Biochemist: The target is a helix-turn-helix transcriptional regulator from Bacillota, or possibly one domain of it.

Its sequence: MVHWTLHIIMGERRLKIAEVAREAGLAWETVSKIYKGQAEFVSLKTIDALCKALDCQPGDLLKRKEGV

The starting antibody Fv: VH: QVQLVQSGPEVKKPGASVKVSCKASGYTSTFDHFSWVRQAPGQGLEWLGWIFPDSGRTNYAQKFQGRVTMTTDTSTSTASMELRSLRSDDTAVYYCARGSTFAEIGGELIDVDYLDPWGQGTLVTVSS VL: DIQMTQSPVSLSASVGDRVTITCRASQSIYNYLNWYQQKPGRAPKLLIYYASTLHTGGPSRFSGRGSETEFSLTISSLQPEDFATYYCQQDLSDPLTFGQGTKLEIK

The two are predicted to dock like this:
């Protein structure tokens, strides 16, 4: 199962959803869903915007974990 | 239980600096930060900024940018706040408080930042 | 910056009364609102976070509600120890900002 890890990066840096959304030029709701691990369909443009705002790579936002 | 114990009251002249310390005990979370909040006599609460102890990262309220410096010493579990170029309107009780990074609420992860617990406060008096 | 406005500024009530204090945000803050109680000479104490979640060990007579820009704190049956100043605070974004406070006094 692929999981979002946005909350880990944000927690380690004490960043808030509203601040990341503003910096990335994304709606608060878009970033909030990714933060909560609830986003299932996300464009590459959105991933790129988050990576630019957070100065990270796409692999820092997603992790694959083998599940049942 | 986390407890925050602050340094004693200070009396300063205008133009001086003050450093208030806050020692944490019983601390168990590595993702918590320290916020500083002040309260002038008979007035409300004003946030000065936060510091994240592991990284030393800070964010200061714009009003205090350039006058405030926050530091931590992780070996003593102590946070400090220095306010420079003091004015008479800086007279206040200065509080440290622990802030959370996030919480799980109703099965959802939320990036809350409530302040709990608070230190007992440090009165800083700035007078001629 | 997000401005928080409380009403009323002060309130007189009797033990056993139901009281409601309101807080308005200058923009939507979703549910990112906390309530604190402060007694004279004491540090503030967290009562409610995320609009409606009662802090662990808090008295069940305290409840919070609201979202977006309009919020309230209700005390269902006022006790002698509830006479204090109450502050709302938004935690959606930095800078963290507080309402000006509501002083609750004995009638």

Where is the site?

Structural biologist: It spans a helical stretch from His7 to Arg13, a loop carrying Arg14 and Lys16, then Ile17 to Glu19, and further along Trp28, Glu29, Tyr35, Lys36 and Gln38. I label antibody residues heavy or light, numbered sequentially along each chain; the others are the target's. All structures and binding effects here come from computation, not measurement.

Biochemist: Take light D91W, in CDR-L3. What does the aspartate touch?

Structural biologist: It has a backbone hydrogen bond with Lys16. The swap is predicted to destabilize the complex severely. No reliable pose emerges, perhaps because the indole is too bulky here or the negative charge near Lys16 is missed.

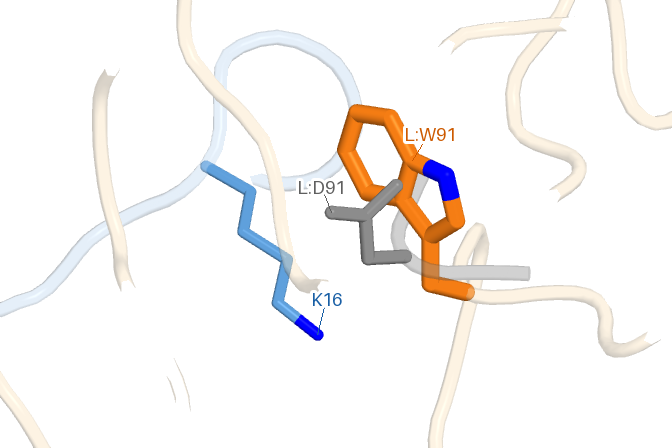
Light D91W beside Lys16, with the old side chain gray, the new one orange and the target blue. In every panel, a dashed line is a polar contact in that particular model; a bond that most other predictions lack is treated as absent in the text.

Biochemist: What about light Y30H with light D91S?

Structural biologist: Light Tyr30, in CDR-L1, rests against Trp28, and light Asp91 bonds to Lys16. The pair is predicted to impair binding. Both contacts survive and the heavy chain gains contacts with Ile8 and Arg14, but light Asp94 loses its backbone bond to Glu19. Either the smaller ring or the lost charge could be responsible.

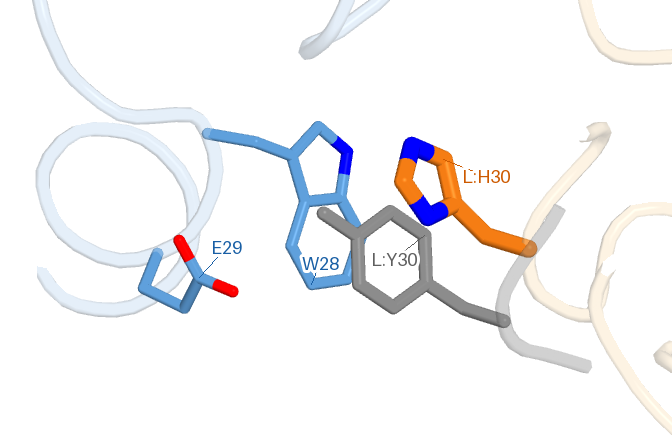
Light Y30H with Trp28 and Glu29.

Biochemist: And light D94T?

Structural biologist: Light Asp94 forms a salt bridge with Arg14 and a backbone bond with Glu19, whose negative charge lies close to its own. Predicted binding is essentially unchanged, so the start remains the working design. Threonine only grazes Glu19. Arg14 leaves heavy His33 and Trp50 for heavy Thr30 and Asp54, and heavy Asp111 pairs with Lys16. Gains and losses seem to cancel.

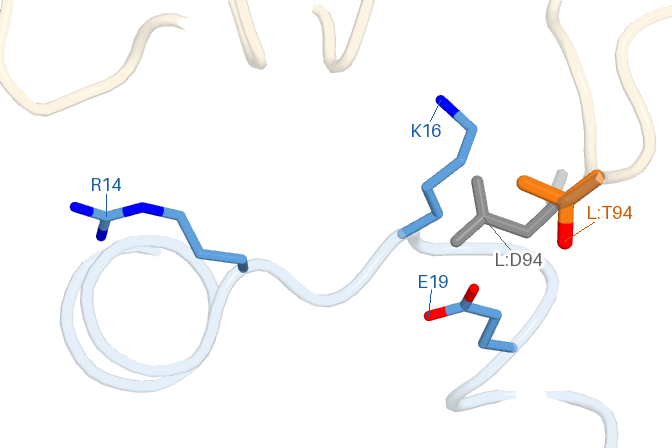
Light D94T among Arg14, Lys16 and Glu19.

Biochemist: How does heavy S100E fare, in CDR-H3?

Structural biologist: The serine has no lasting contact with the target. This swap is predicted to improve binding, and it enters the working design. Glutamate has no lasting contact either, so the contacts don't explain the gain. Longer-range attraction to this basic site is one possibility.

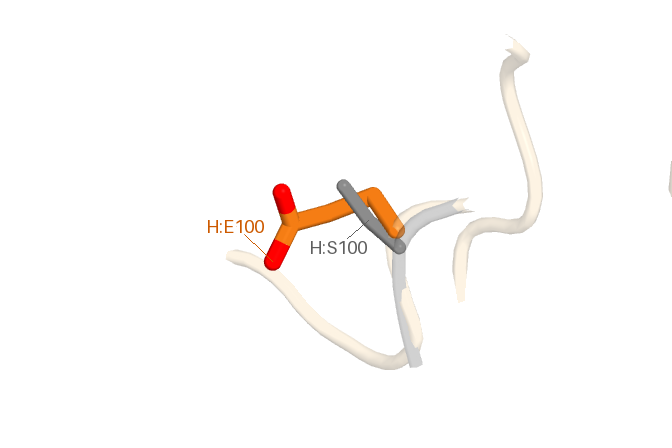
Heavy S100E, with no target residue near enough to draw.

Biochemist: Suppose light Y30G is combined with light D91Y.

Structural biologist: Those positions meet Trp28 and Lys16, respectively. The design is predicted to impair binding badly, and it has no trustworthy pose. Glycine removes the ring that meets Trp28, while tyrosine may crowd light position 91, as tryptophan may have. I can't apportion the blame.

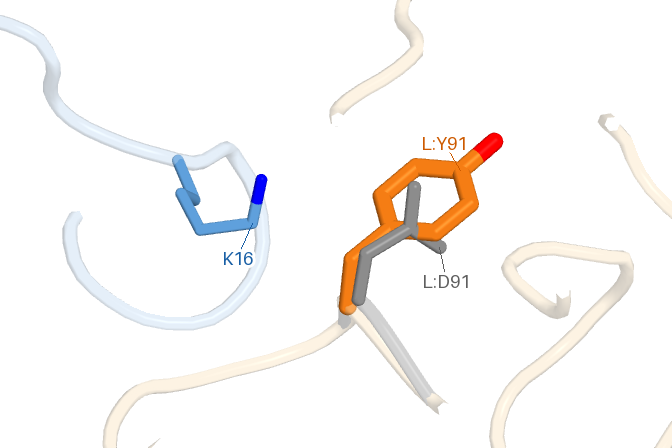
Light D91Y near Lys16, laid onto the earlier design's pose.

Biochemist: Light Y30V with light L96Y?

Structural biologist: Light Tyr30 lies on Trp28, and light Leu96 only brushes Arg14. Together the swaps are predicted to destabilize the complex greatly. Valine still reaches Trp28, and the new tyrosine skims Lys16. Light Leu92 shifts from Ala18 to Trp28, and light Asp94 loses its Arg14 salt bridge. New heavy-chain bonds to Arg14 and Lys16 apparently don't compensate.

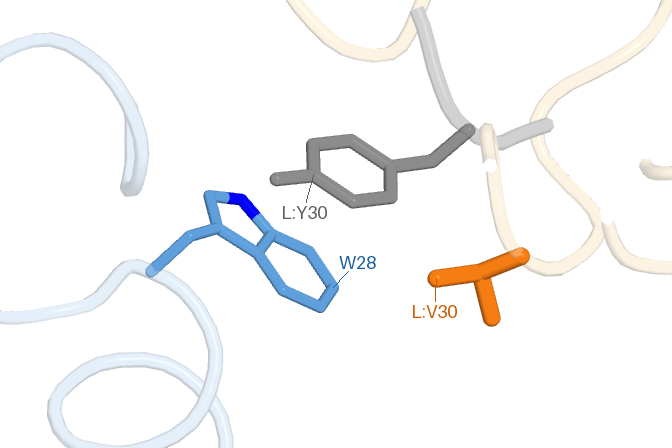
Light Y30V against Trp28.

Biochemist: What happens with heavy L109I and light D94S?

Structural biologist: Heavy Leu109 nestles against His7 and Tyr35, while light Asp94 engages Arg14 and Glu19. The swaps are predicted to impair binding sharply, leaving no dependable pose. Since light position 94 tolerates threonine, I suspect isoleucine's branching near the backbone fits poorly, but neither swap is isolated.

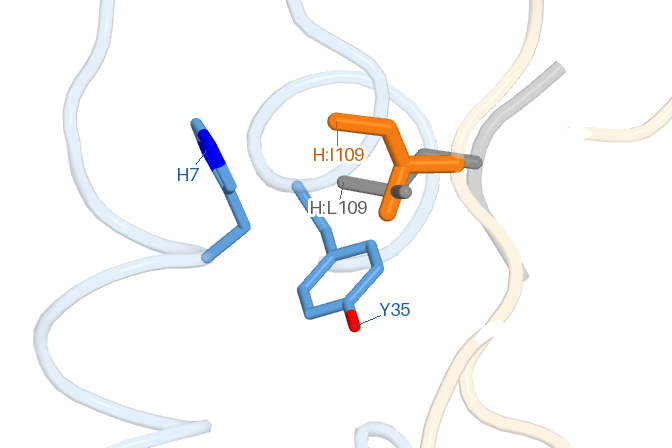
Heavy L109I with His7 and Tyr35.

Biochemist: Consider heavy V112I with light S93A.

Structural biologist: Both old residues are marginal: the valine grazes Lys16, and the serine Lys16 and Glu19. This design is predicted to destabilize the complex. The replacements make the same faint contacts, which leaves the loss unexplained.

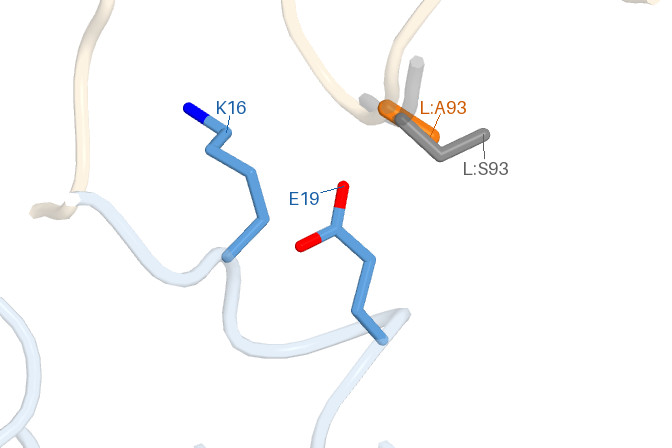
Light S93A near Lys16 and Glu19.

Biochemist: And light Y30D alone?

Structural biologist: That replaces the ring lying on Trp28, and it is predicted to impair binding drastically. No credible pose remains. A short, charged side chain is probably a poor partner for the broad indole face, and here the loss belongs to one position.

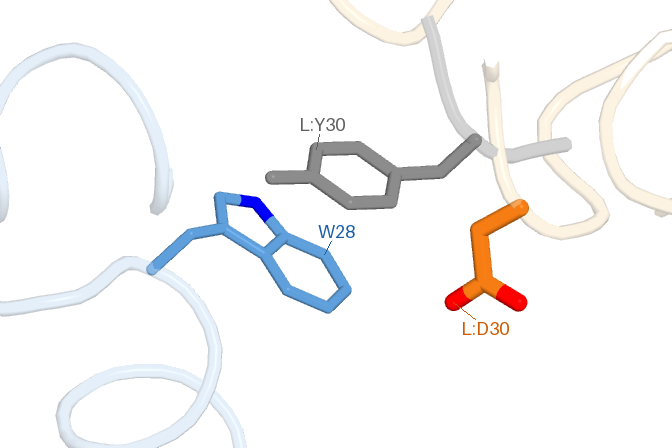
Light Y30D beside Trp28.

Biochemist: How about heavy E108Q with heavy V112R?

Structural biologist: Heavy Glu108 lies along Lys36, forms a salt bridge with it and hydrogen-bonds to Gln38; heavy Val112 just reaches Lys16. The pair is predicted to destabilize the complex severely, and the pose becomes uncertain. Glutamine cannot form the salt bridge, and arginine brings positive charge toward Lys16. Either could hurt.

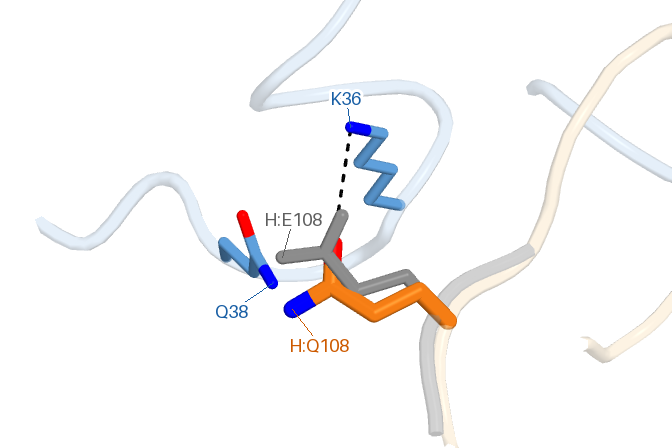
Heavy E108Q with Lys36 and Gln38.

Biochemist: What does heavy D113H do?

Structural biologist: It replaces an aspartate that forms a salt bridge with Arg14, and it is predicted to impair binding. Histidine hydrogen-bonds to Arg14 and leans on it and Lys16. Heavy Phe102 gains His7, while light Leu92 loses Ala18. Those additions seem a poor exchange for negative charge near two basic residues.

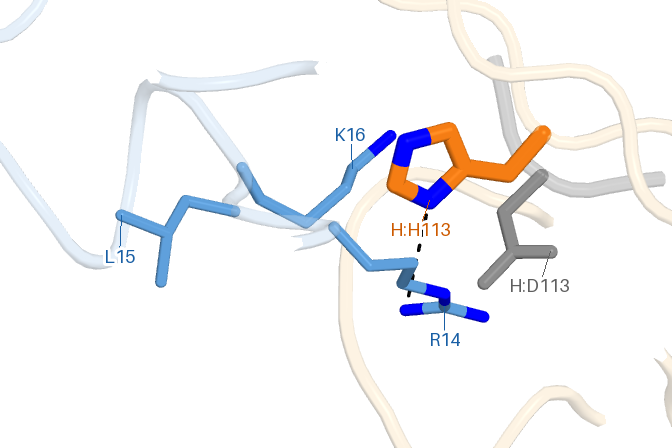
Heavy D113H beside Arg14, Leu15 and Lys16.

Biochemist: And heavy D113Y together with light Y30V?

Structural biologist: The old residues supply that Arg14 salt bridge and the Trp28 packing. Swapping both is predicted to destabilize the complex markedly, with no convincing pose. Losing both the charge and the ring would fit the earlier results, though their shares are unknown.

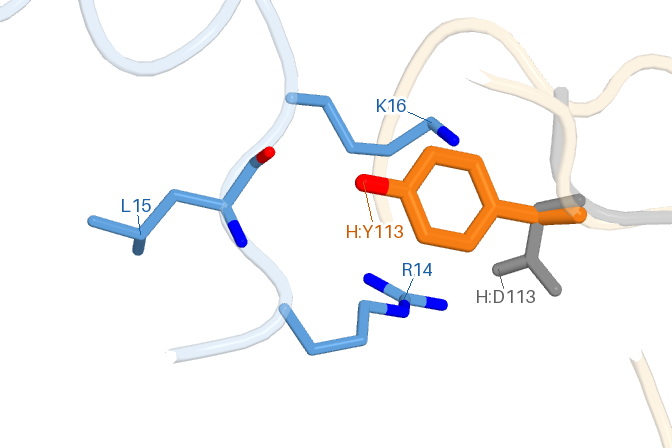
Heavy D113Y near Arg14, Leu15 and Lys16, laid onto the earlier design's pose.

Biochemist: What of heavy E108D with heavy I110L?

Structural biologist: The glutamate holds Lys36 and Gln38, and the isoleucine lightly touches Tyr35 and Lys36. These swaps are predicted to impair binding. All those contacts persist, so they offer no clear explanation. Aspartate's shorter reach may strain the geometry, or leucine may alter the loop.

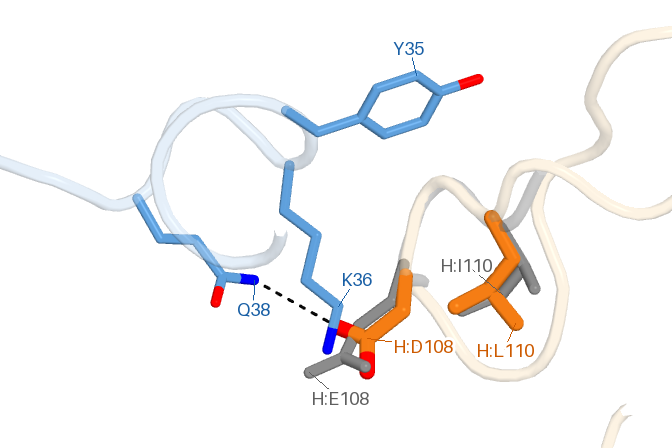
Heavy E108D and I110L with Tyr35, Lys36 and Gln38.

Biochemist: How does light Y30W compare?

Structural biologist: Again the tyrosine on Trp28 is replaced, and the swap is predicted to destabilize the complex. Tryptophan still lies against Trp28, and heavy Phe102 picks up His7. The loss is milder than with aspartate, suggesting that a ring helps but tyrosine's shape or hydroxyl suits the spot better.

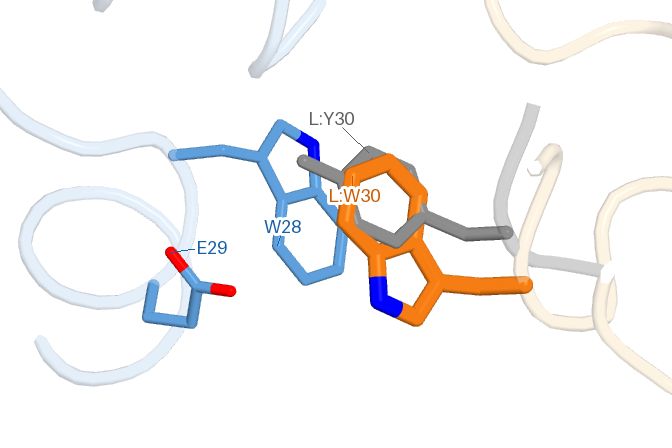
Light Y30W with Trp28 and Glu29.

Biochemist: What about heavy F31Y with heavy F52G?

Structural biologist: In the working design, heavy Phe31 in CDR-H1 covers Gly11 and Glu12, and heavy Phe52 in CDR-H2 contacts Glu12 and Arg14. The pair is predicted to stabilize the complex, so both swaps join the working design. Tyrosine keeps the same partners, glycine has no lasting contact, and light Asp91 loses its Lys16 bond. Those contacts don't account for the gain. Removing a ring might give Arg14 room, or the added hydroxyl might suit the polar surroundings.

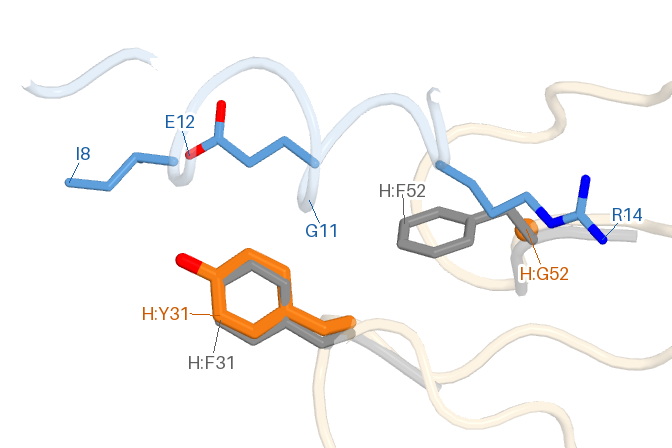
Heavy F31Y and F52G with Ile8, Gly11, Glu12 and Arg14.

Biochemist: And heavy V112Q?

Structural biologist: The valine now makes no consistent target contact. Glutamine there is predicted to impair binding. It grazes Lys16, while neighbouring heavy Asp113 loses the packing and salt bridge it has with Lys16 at this stage, despite new contacts from heavy Thr101 and Phe102. Valine may help position the loop, which would also fit the losses in designs carrying isoleucine or arginine there.

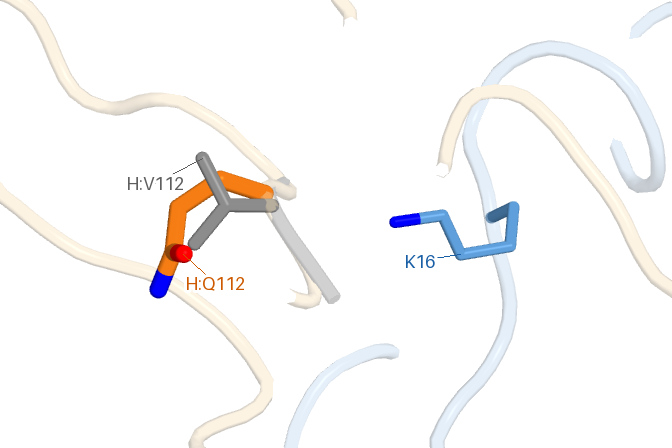
Heavy V112Q near Lys16.

Biochemist: Take heavy R57Q with light D94T.

Structural biologist: Heavy Arg57 lies against Arg13, positive beside positive. Light Asp94 pairs with Arg14 and bonds through the backbone to Glu19, negative beside negative. The combination is predicted to improve binding and becomes the working design. Glutamine rests on Arg13 and hydrogen-bonds to its backbone and to Arg14; threonine keeps the Glu19 backbone bond and adds another hydrogen bond. Lys16 gains heavy Asp111 and light Asp91 but loses its salt bridge to heavy Asp113, and heavy His33 and Thr101 lose some packing. Relief of like-charge repulsion is the likely reason. Light D94T alone is neutral, which hints at heavy R57Q, but that comparison uses an earlier background.

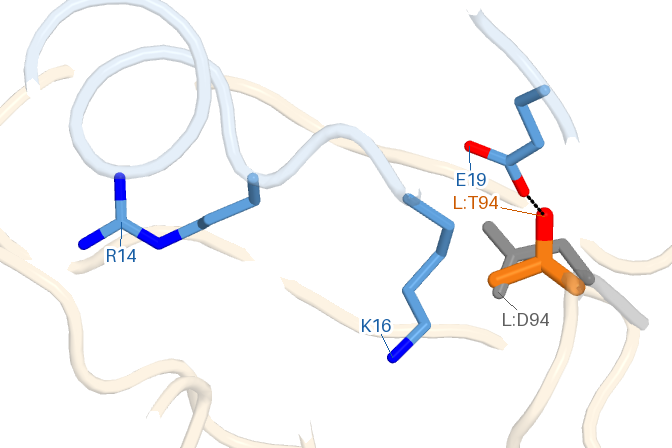
Light D94T with Arg14, Lys16 and Glu19.

Biochemist: Which design is best overall?

Structural biologist: This one, carrying heavy F31Y, F52G, R57Q and S100E plus light D94T. It is predicted to improve binding greatly over the start, and its interface is modelled with confidence.

Its sequence: VH: QVQLVQSGPEVKKPGASVKVSCKASGYTSTYDHFSWVRQAPGQGLEWLGWIGPDSGQTNYAQKFQGRVTMTTDTSTSTASMELRSLRSDDTAVYYCARGETFAEIGGELIDVDYLDPWGQGTLVTVSS VL: DIQMTQSPVSLSASVGDRVTITCRASQSIYNYLNWYQQKPGRAPKLLIYYASTLHTGGPSRFSGRGSETEFSLTISSLQPEDFATYYCQQDLSTPLTFGQGTKLEIK

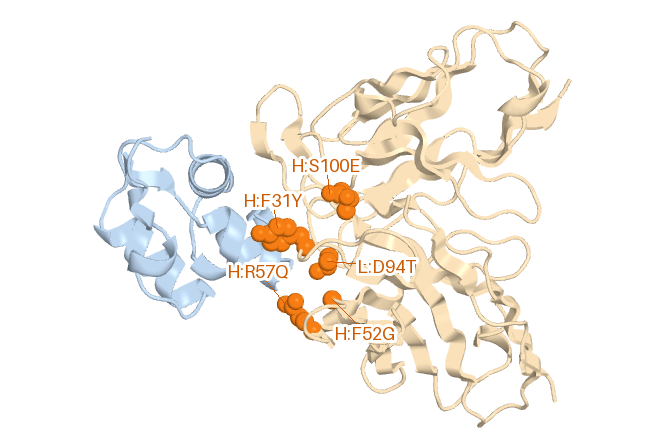
The whole final complex, with the target pale blue, the antibody pale orange and side chains that differ from the start as orange spheres.

Biochemist: So what does this target want from a binder?

Structural biologist: The predictions favor acidic and polar partners for its basic residues. Heavy Asp54 pairs with Arg14, which heavy Thr30, Asp32, Trp50 and Gln57 also surround. Heavy Asp111 and light Asp91 hold Lys16, and heavy Glu108 meets Lys36 and Gln38. Acids are also favored at heavy 100 and 113, even without a steady final contact.

For packing, they favor light Tyr30 and Tyr32 on Trp28, light Leu92 on Ala18, heavy Leu109 on His7 and Tyr35, and heavy Tyr31 on Gly11 and Glu12, the last together with heavy Gly52. Near the like charges of Arg13 and Glu19, they favor the neutral, polar pairing of heavy Gln57 and light Thr94.

They argue against bulky rings at light 91, replacing light Tyr30 or heavy Val112, and giving up the acid at heavy 113. Heavy Glu108 and Leu109 also look best left alone, though that evidence comes only from paired swaps.